The target is a Nitrosopumilus output domain-containing protein from a Thermoprotei archaeon.

Target sequence: MSEKRELVRNFLKEVLSEVFAPSFYVVLEYHTSKMLGEDFADCLMRDPRKAYEIMTKVLNSEYTVHILDSLVSRHLESLGIDIKDSIMKLKEGDNKLIILAAEKYFKLRRRK

Starting minibinder: MSEEERRRRLIERLVEELYEAHDAFEKALVRVLKAQGKSSEEIDEELERDRRRFREAIREFVEEIRRRRQ

Backbone model:
């Protein structure tokens, strides 16, 4: 199901740009391609723990990834999406919350 | 130490950690942009754009934390 992958990819591109830096997703893609030969969204869907590890390498600490998770959660809350820990669940091998967040994020963007 | 002072110091530490992470991120970004064949001018423009957005994101983060009560 590539539709969910594309939702997650575009969600991360927009939200990480908003809460951290516009080029953050580009750096994730570079590291994922170099380490695994696949794109970051594919990695996240197939192996959420590995996607978490890549994020940790880019941000240079798990503490900073936890802060990033808080920024994402607060951004979602400001949009009326009550989902927390979507990034930290990746450490546990669980991508369900981030998929749900992406689905809700784009459902809101389609409203008038 | 008061609750307000404790919160202020926590925010300062979080901001410092975020700037350190962004410095590490910038080094990685420079490597990516060089691998893509970008000129020095293009790299500088990308870095400045990321820094501006990052500063704004930090400002929004701090403002939101201050609105929340502990």
């Amino acid at each position: 199901m590539s539709e969910k992958r594309e939702l997650v990819r575009n969600f991360l591109k927009e939200v990480l740009s908003e809460v951290f830096a516009p080029s953050f997703y580009v750096v994730l893609e570079y590291h994922t391609s170099k380490m695994l030969g696949e794109d970051f969204a594919d990695c996240l869907m197939r192996d959420p723990r590995k996607a978490y590890e890549i994020m940790t390498k880019v941000l240079n600490s798990e503490y900073t990834v936890h802060i990033l998770d808080s920024l994402v959660s607060r951004h979602l809350e400001s949009l009326g999406i009550d989902i927390k820990d979507s990034i930290m669940k990746l450490k546990e091998g669980d991508n369900k919350l981030i998929i749900l967040a992406a689905e809700k994020y784009f459902k809101l963007r389609r409203r008038k | 130490m008061s609750e307000e002072e404790r919160r202020r110091r926590l925010i300062e530490r979080l901001v410092e950690e975020l700037y350190e992470a962004h410095d590490a991120f910038e080094k990685a970004l420079v490597r990516v942009l060089k691998a893509q064949g970008k000129s020095s001018e293009e790299i500088d423009e990308e870095l400045e754009r990321d820094r501006r957005r990052f500063r704004e994101a930090i400002r929004e983060f701090v403002e939101e934390i201050r609105r929340r009560r502990q």

All structures and binding effects described here come from computation, not from measurement.

What does p.Glu17Asp + p.Leu29Gln do to the starting design, our first reference? Predicted affinity falls sharply, and the candidate cannot be placed reliably on the target. Both positions lie in the binder's first helix, where Glu17 rests against the target's Tyr63 and Leu29 against its Ser23 and Val27. Aspartate has less reach and glutamine is a polar partner for a valine, so either swap could be responsible.

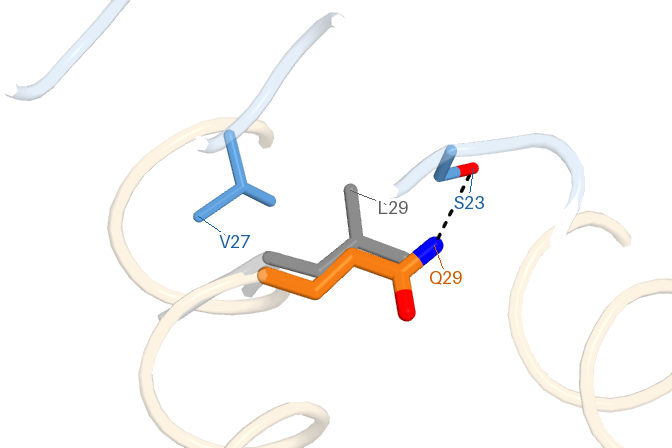
The p.Leu29Gln swap beside the target's Ser23 and Val27, with the old side chain gray, the new one orange and target residues blue. Dashes in these pictures mark polar contacts in a single prediction; the description keeps to bonds found in a majority of the models.

How does p.Glu17Asn + p.Ala24Thr compare? It comes out far ahead in the prediction and becomes the reference. Asn17 leaves the target's Tyr63 and only grazes its Asn60 and Ser61, while Thr24 loses alanine's contact with Asn60. The binder also settles differently: its Leu10 reaches the target's Tyr63, Leu14 moves from Tyr63 and Ile67 to Thr64, and Leu18 trades Ile67 for Phe20. Since neither new side chain makes a firm contact, the benefit may be indirect.

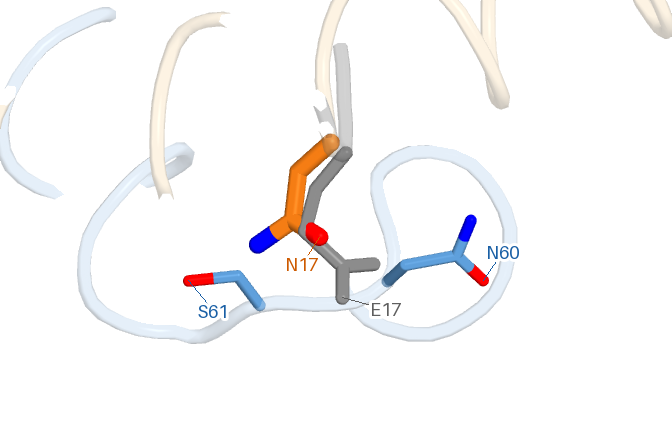
The p.Glu17Asn swap near the target's Asn60 and Ser61, with the old binder overlaid on the new pose.

What about p.Glu64Gln + p.Arg67Tyr, in the second helix? This pair is predicted to bind worse. The reference's Glu64 lies against the target's Ile67, Ser70 and Leu71 and forms a salt bridge with its Arg74, which neutral Gln64 merely brushes. Tyr67 removes a positive charge from beside Arg74 but finds no lasting partner. Losing the glutamate's contacts may matter in this arrangement, though the whole binder also moves.

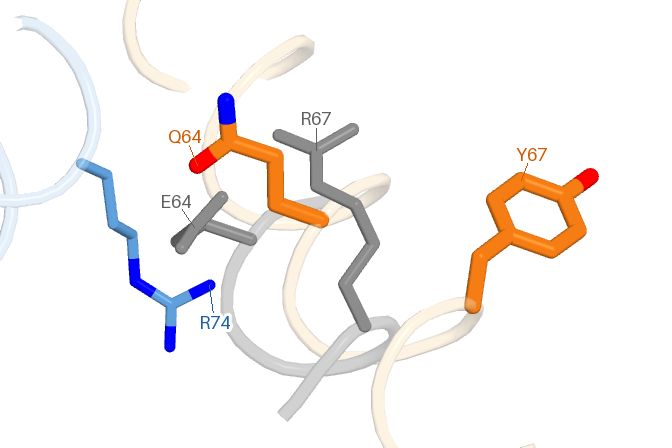
The p.Glu64Gln + p.Arg67Tyr swaps near the target's Arg74, with the old binder superimposed on the new pose.

Where does p.Leu18Phe + p.Leu29Arg + p.Asp50Tyr + p.Phe61Leu lead? It underperforms badly in silico, with no dependable binding mode. In the reference, Leu18 meets the target's Phe20, Leu29 meets its Ser23 and Val26, and Asp50 hydrogen-bonds to Ser23. The binder's Phe61 covers a hydrophobic patch formed by the target's Phe20, Ile67, Leu68 and Leu71. Changing size or charge at all these sites leaves no way to single out a cause.

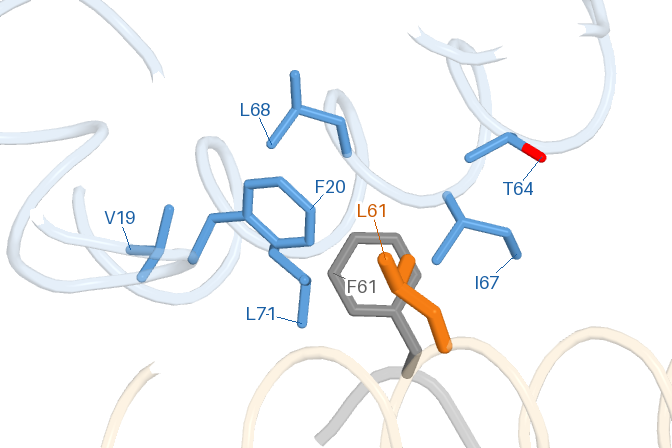
The p.Phe61Leu swap among the target's Val19, Phe20, Thr64, Ile67, Leu68 and Leu71.

What happens with p.Phe54Tyr + p.Phe61Thr? These swaps are predicted to weaken binding greatly. Tyr54 keeps the old contact with the target's Phe20, but small, polar Thr61 gives up the hydrophobic patch and just skims the target's Leu71. The binder repositions, and its Leu18 loses Phe20 as well. Uncovering that greasy surface is a plausible cost, although the added hydroxyl at binder position 54 could contribute.

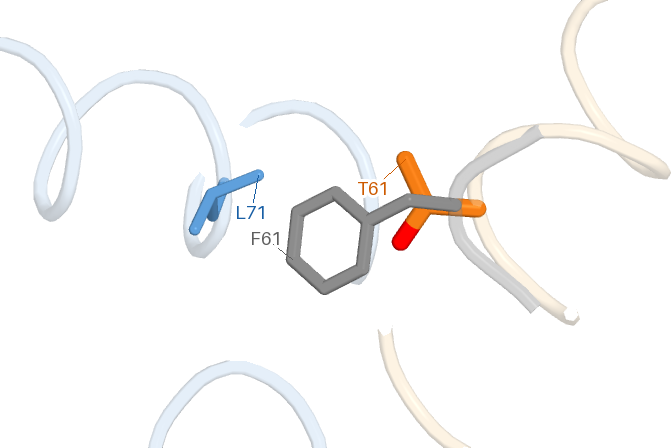
The p.Phe61Thr swap by the target's Leu71, with the old binder laid over the new pose.

How does p.Glu3Ala + p.His22Tyr + p.Ala35Glu + p.Asp50Asn fare? Predicted affinity rises, making this the new reference. His22 only brushed the target's Ser23, whereas Tyr22 leans on its Phe20. Glu35 reaches where alanine did not, contacting and hydrogen-bonding to the target's Tyr30 and forming a salt bridge with its Lys34. Asn50 keeps aspartate's hydrogen bonds to the side chain and backbone of the target's Ser23, and also lies along Ala21 and Pro22. Binder position 3 has no steady contact either way.

The binder moves again, returning its Leu14 to the target's Tyr63 and Ile67, and Asn17 to Tyr63. The added contacts suggest a better fit, but the credit belongs to the set.

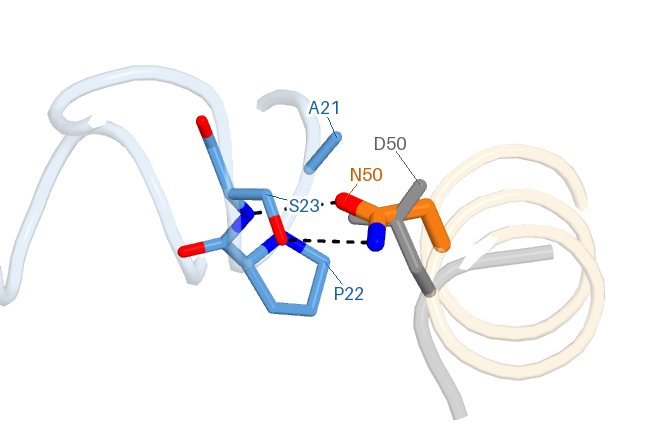
The p.Asp50Asn swap beside the target's Ala21, Pro22 and Ser23.

What is the effect of p.Tyr22Trp + p.Arg31Gln? The candidate comes out behind in the prediction. Gln31 touches the target's Tyr30 as arginine did, but Trp22 only grazes the target's Phe20 and Ala21, where tyrosine sat against Phe20. The larger ring may fit less well here, though the lost charge at binder position 31 cannot be ruled out.

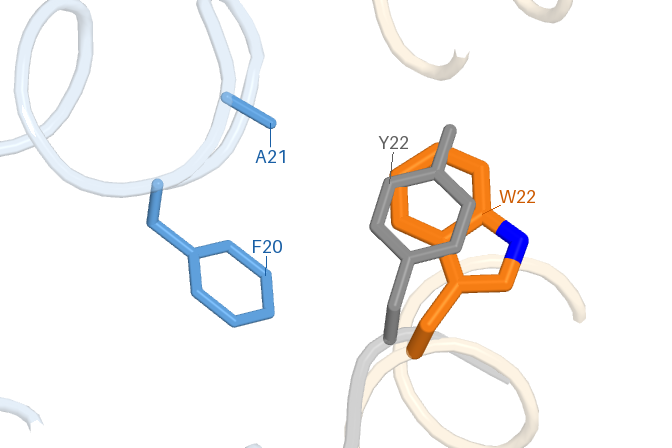
The p.Tyr22Trp swap near the target's Phe20 and Ala21.

And p.Thr24Tyr + p.Asn50Ser + p.Ala57Ile + p.Arg68Thr? This combination is predicted to bind much worse. Tyr24 adds the target's Val58 to an existing contact with Asn60, Ile57 adds Phe20 to Val19, and Thr68 removes a like charge near the target's Arg74. Shorter Ser50, however, loses the hydrogen bonds to the target's Ser23 and hardly reaches Ala21 and Pro22. That loss may outweigh the gains, or the bulkier residues may crowd the interface.

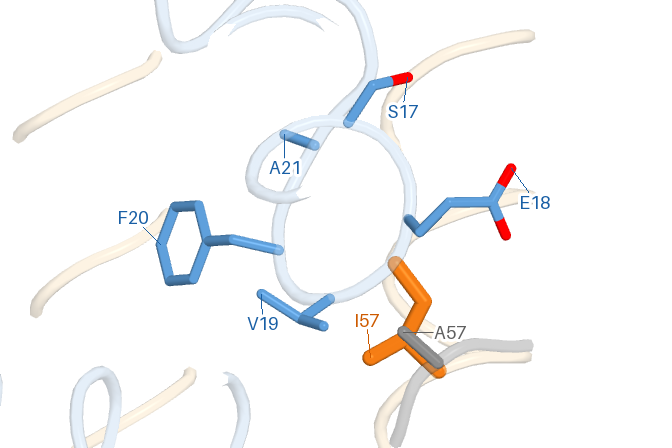
The p.Ala57Ile swap beside the target's Ser17, Glu18, Val19, Phe20 and Ala21.

What comes of p.Leu18Phe + p.Leu29Ile + p.Phe54Leu + p.Arg68Trp? Predicted affinity falls steeply, and no trustworthy complex emerges. In the reference, Leu18 meets the target's Ile67, Leu29 its Ser23 and Val27, and Phe54 its Phe20, while Arg68 sits near its Arg74. The first three swaps all remain hydrophobic, which hints that shape matters as well as greasiness, but the bulky Trp68 clouds that reading.

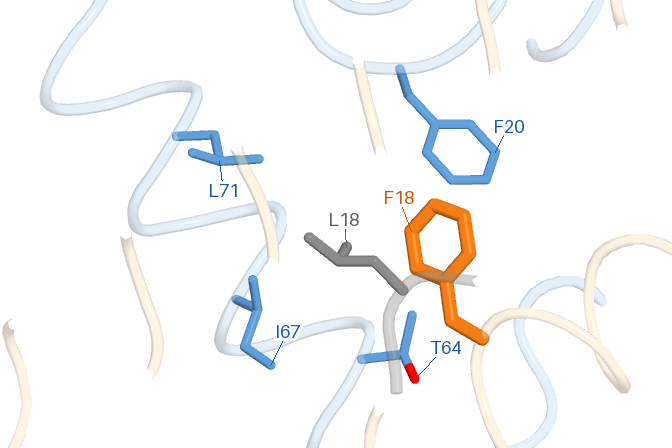
The p.Leu18Phe swap among the target's Phe20, Thr64, Ile67 and Leu71.

What if leucine and asparagine trade places, in p.Leu18Asn + p.Asn50Leu? The candidate lands far behind in the prediction, without a convincing docked position. Asn18 puts a polar amide where leucine met the target's Ile67, and Leu50 has no side-chain group that can hydrogen-bond to the target's Ser23. Each site probably prefers its previous chemistry.

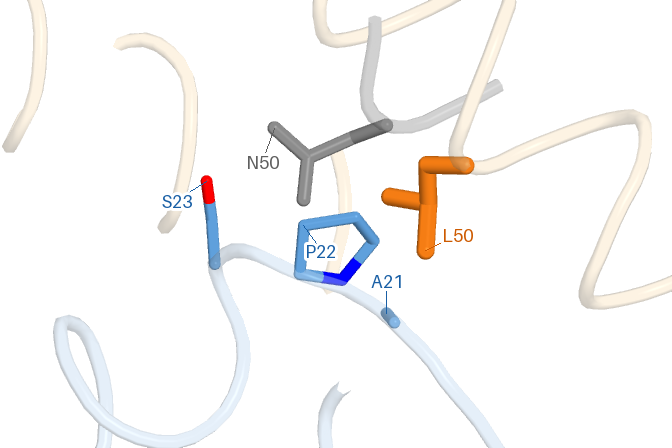
The p.Asn50Leu swap next to the target's Ala21, Pro22 and Ser23.

How does the binder respond to p.Leu14Ala + p.Asn17Asp + p.Ala21Pro + p.Asn50Glu? It underperforms by a wide margin in silico, and its placement becomes uncertain. Ala14 removes most of a side chain that touched the target's Tyr63 and Ile67, and Asp17 adds charge at a position facing Tyr63. Proline tends to break helices, and here it replaces an alanine nestled against the target's Leu59 and Thr64. Glu50 lengthens and charges the partner of the target's Ser23. Any of these could do damage.

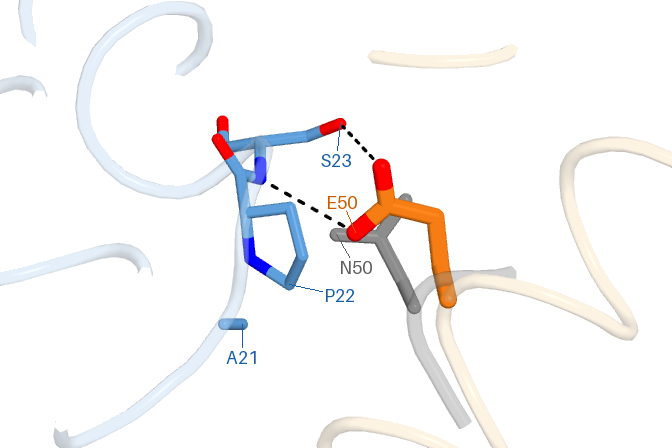
The p.Asn50Glu swap alongside the target's Ala21, Pro22 and Ser23.

What does p.Leu18Met + p.Arg49Phe change? Predicted affinity stays about level, and the reference is kept. Flexible Met18 retains the target's Ile67 and also reaches Phe20, while Phe49 rests on the target's Pro22 as arginine did. Meanwhile, the binder's Asn50 fits less closely against the target's Ser23, and Arg53 loses its packing and backbone hydrogen bond with the target's Glu18. Gains and losses may simply cancel.

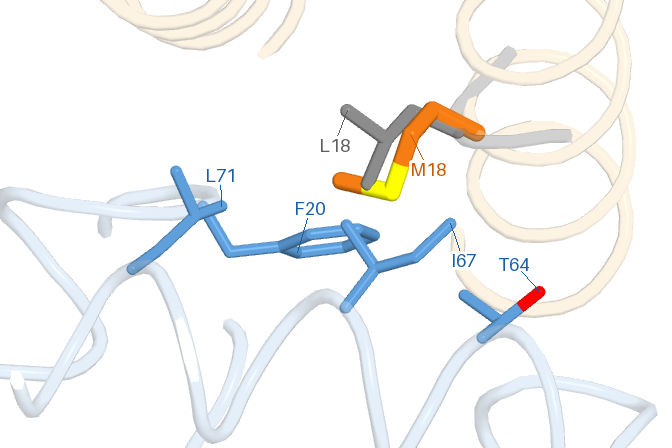
The p.Leu18Met swap amid the target's Phe20, Thr64, Ile67 and Leu71.

How about p.Phe25Tyr + p.Arg68Glu? The pair is predicted to weaken binding markedly. Tyr25 keeps phenylalanine's contacts with the target's Phe20, Ala21, Ser23, Phe24 and Val27, and adds hydrogen bonds to the backbone of Ser23 and Phe24. Glu68 turns a like-charge encounter with the target's Arg74 into a salt bridge. Elsewhere, the binder's Asn50 loosens against Ser23 and its Glu60 nears the target's negative Glu18. These contacts do not explain so large a drop, though burying a hydroxyl may cost more than its bonds repay.

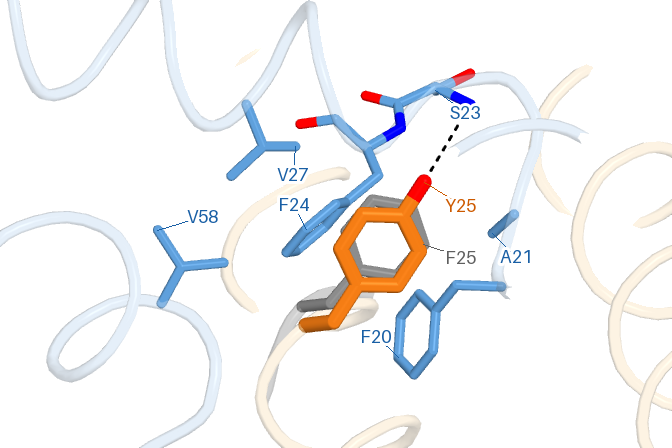
The p.Phe25Tyr swap with the target's Phe20, Ala21, Ser23, Phe24, Val27 and Val58.

Where does p.Phe25Ile + p.Arg53Phe stand? It is predicted to bind far worse, with no credible docking arrangement. Isoleucine lacks the broad ring that Phe25 sets between the target's Phe20 and Val27. The binder's Arg53 touches the target's Pro22 and holds its Glu18 through a salt bridge and a backbone hydrogen bond, neither of which phenylalanine's side chain can make. Both losses could matter.

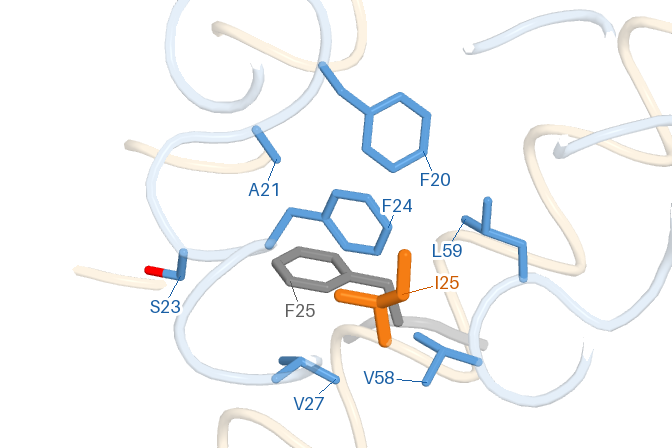
The p.Phe25Ile swap among the target's Phe20, Ala21, Ser23, Phe24, Val27, Val58 and Leu59.

What follows from p.Asn50Ala + p.Glu64Arg? Predicted affinity falls a long way, and the modelled complex is unreliable. Alanine cannot reproduce Asn50's hydrogen bonds to the target's Ser23. Glu64 only brushes the target's Arg74 in the reference, but arginine would bring a repelling charge to that spot. Lost bonds, repulsion or both could be at work.

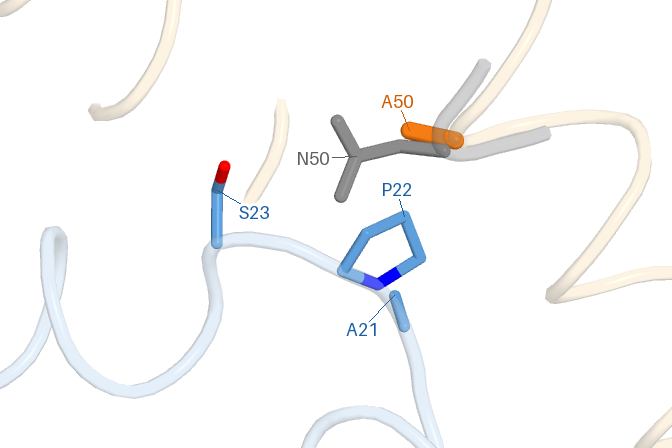
The p.Asn50Ala swap by the target's Ala21, Pro22 and Ser23.

What does p.Val32Tyr + p.Glu64Gln do? It outperforms the reference in silico, and both swaps are kept. Val32 touched the target's Tyr30, and the larger Tyr32 spans both Tyr30 and Val26. Gln64 grazes the target's Arg74 much as glutamate did, so unlike in the earlier candidate with this swap, there is no salt bridge to lose. Wider coverage by the tyrosine is the likelier explanation, though it is not tested alone.

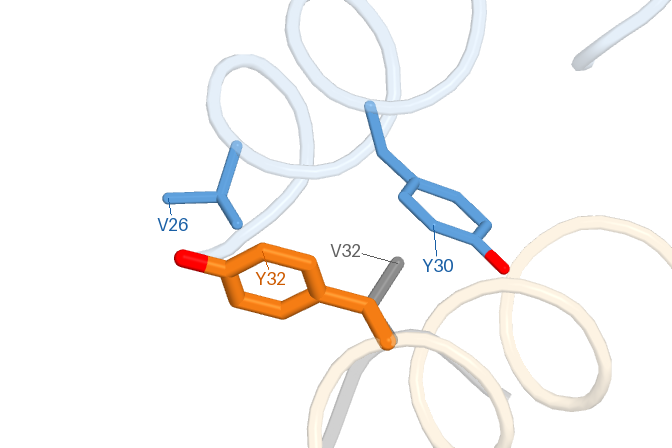
The p.Val32Tyr swap beside the target's Val26 and Tyr30.

That candidate is the best overall, with a confidently modelled interface and predicted binding far better than the start. It carries p.Glu3Ala + p.Glu17Asn + p.His22Tyr + p.Ala24Thr + p.Val32Tyr + p.Ala35Glu + p.Asp50Asn + p.Glu64Gln.

Final minibinder: MSAEERRRRLIERLVENLYEAYDTFEKALVRYLKEQGKSSEEIDEELERNRRRFREAIREFVEQIRRRRQ

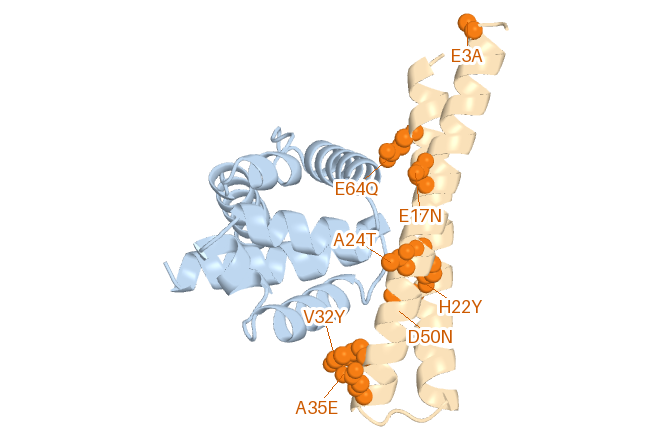
The whole final complex, with the target pale blue, the binder pale orange and side chains that differ from the start as orange spheres.

Because every candidate combines swaps, the preferences at single positions are inferences. The predictions favor an aromatic core of binder Tyr22, Phe25 and Phe54 around the target's Phe20, with Leu29 against its Val27. They also favor hydrophobic cover from Leu14, Leu18 and Phe61 over the target's Tyr63, Ile67 and Leu71, and a small Ala21 against its Leu59 and Thr64. Methionine appears tolerable at binder position 18, and neutral asparagine accompanies the large gain at 17.

For polar anchors, the predictions favor asparagine or aspartate at binder position 50 to bond with the target's Ser23, and Arg53 to pair with its Glu18. Around the target's Tyr30, they favor the longer reach of Tyr32 and Glu35. They argue against other residues tried at binder position 50, replacing Phe25 or Leu29, shrinking Phe61, aspartate at 17, and phenylalanine or asparagine at 18. They also give no support to relieving the like-charge pairing of binder Arg68 with the target's Arg74, since every candidate that replaces Arg68 comes out far behind.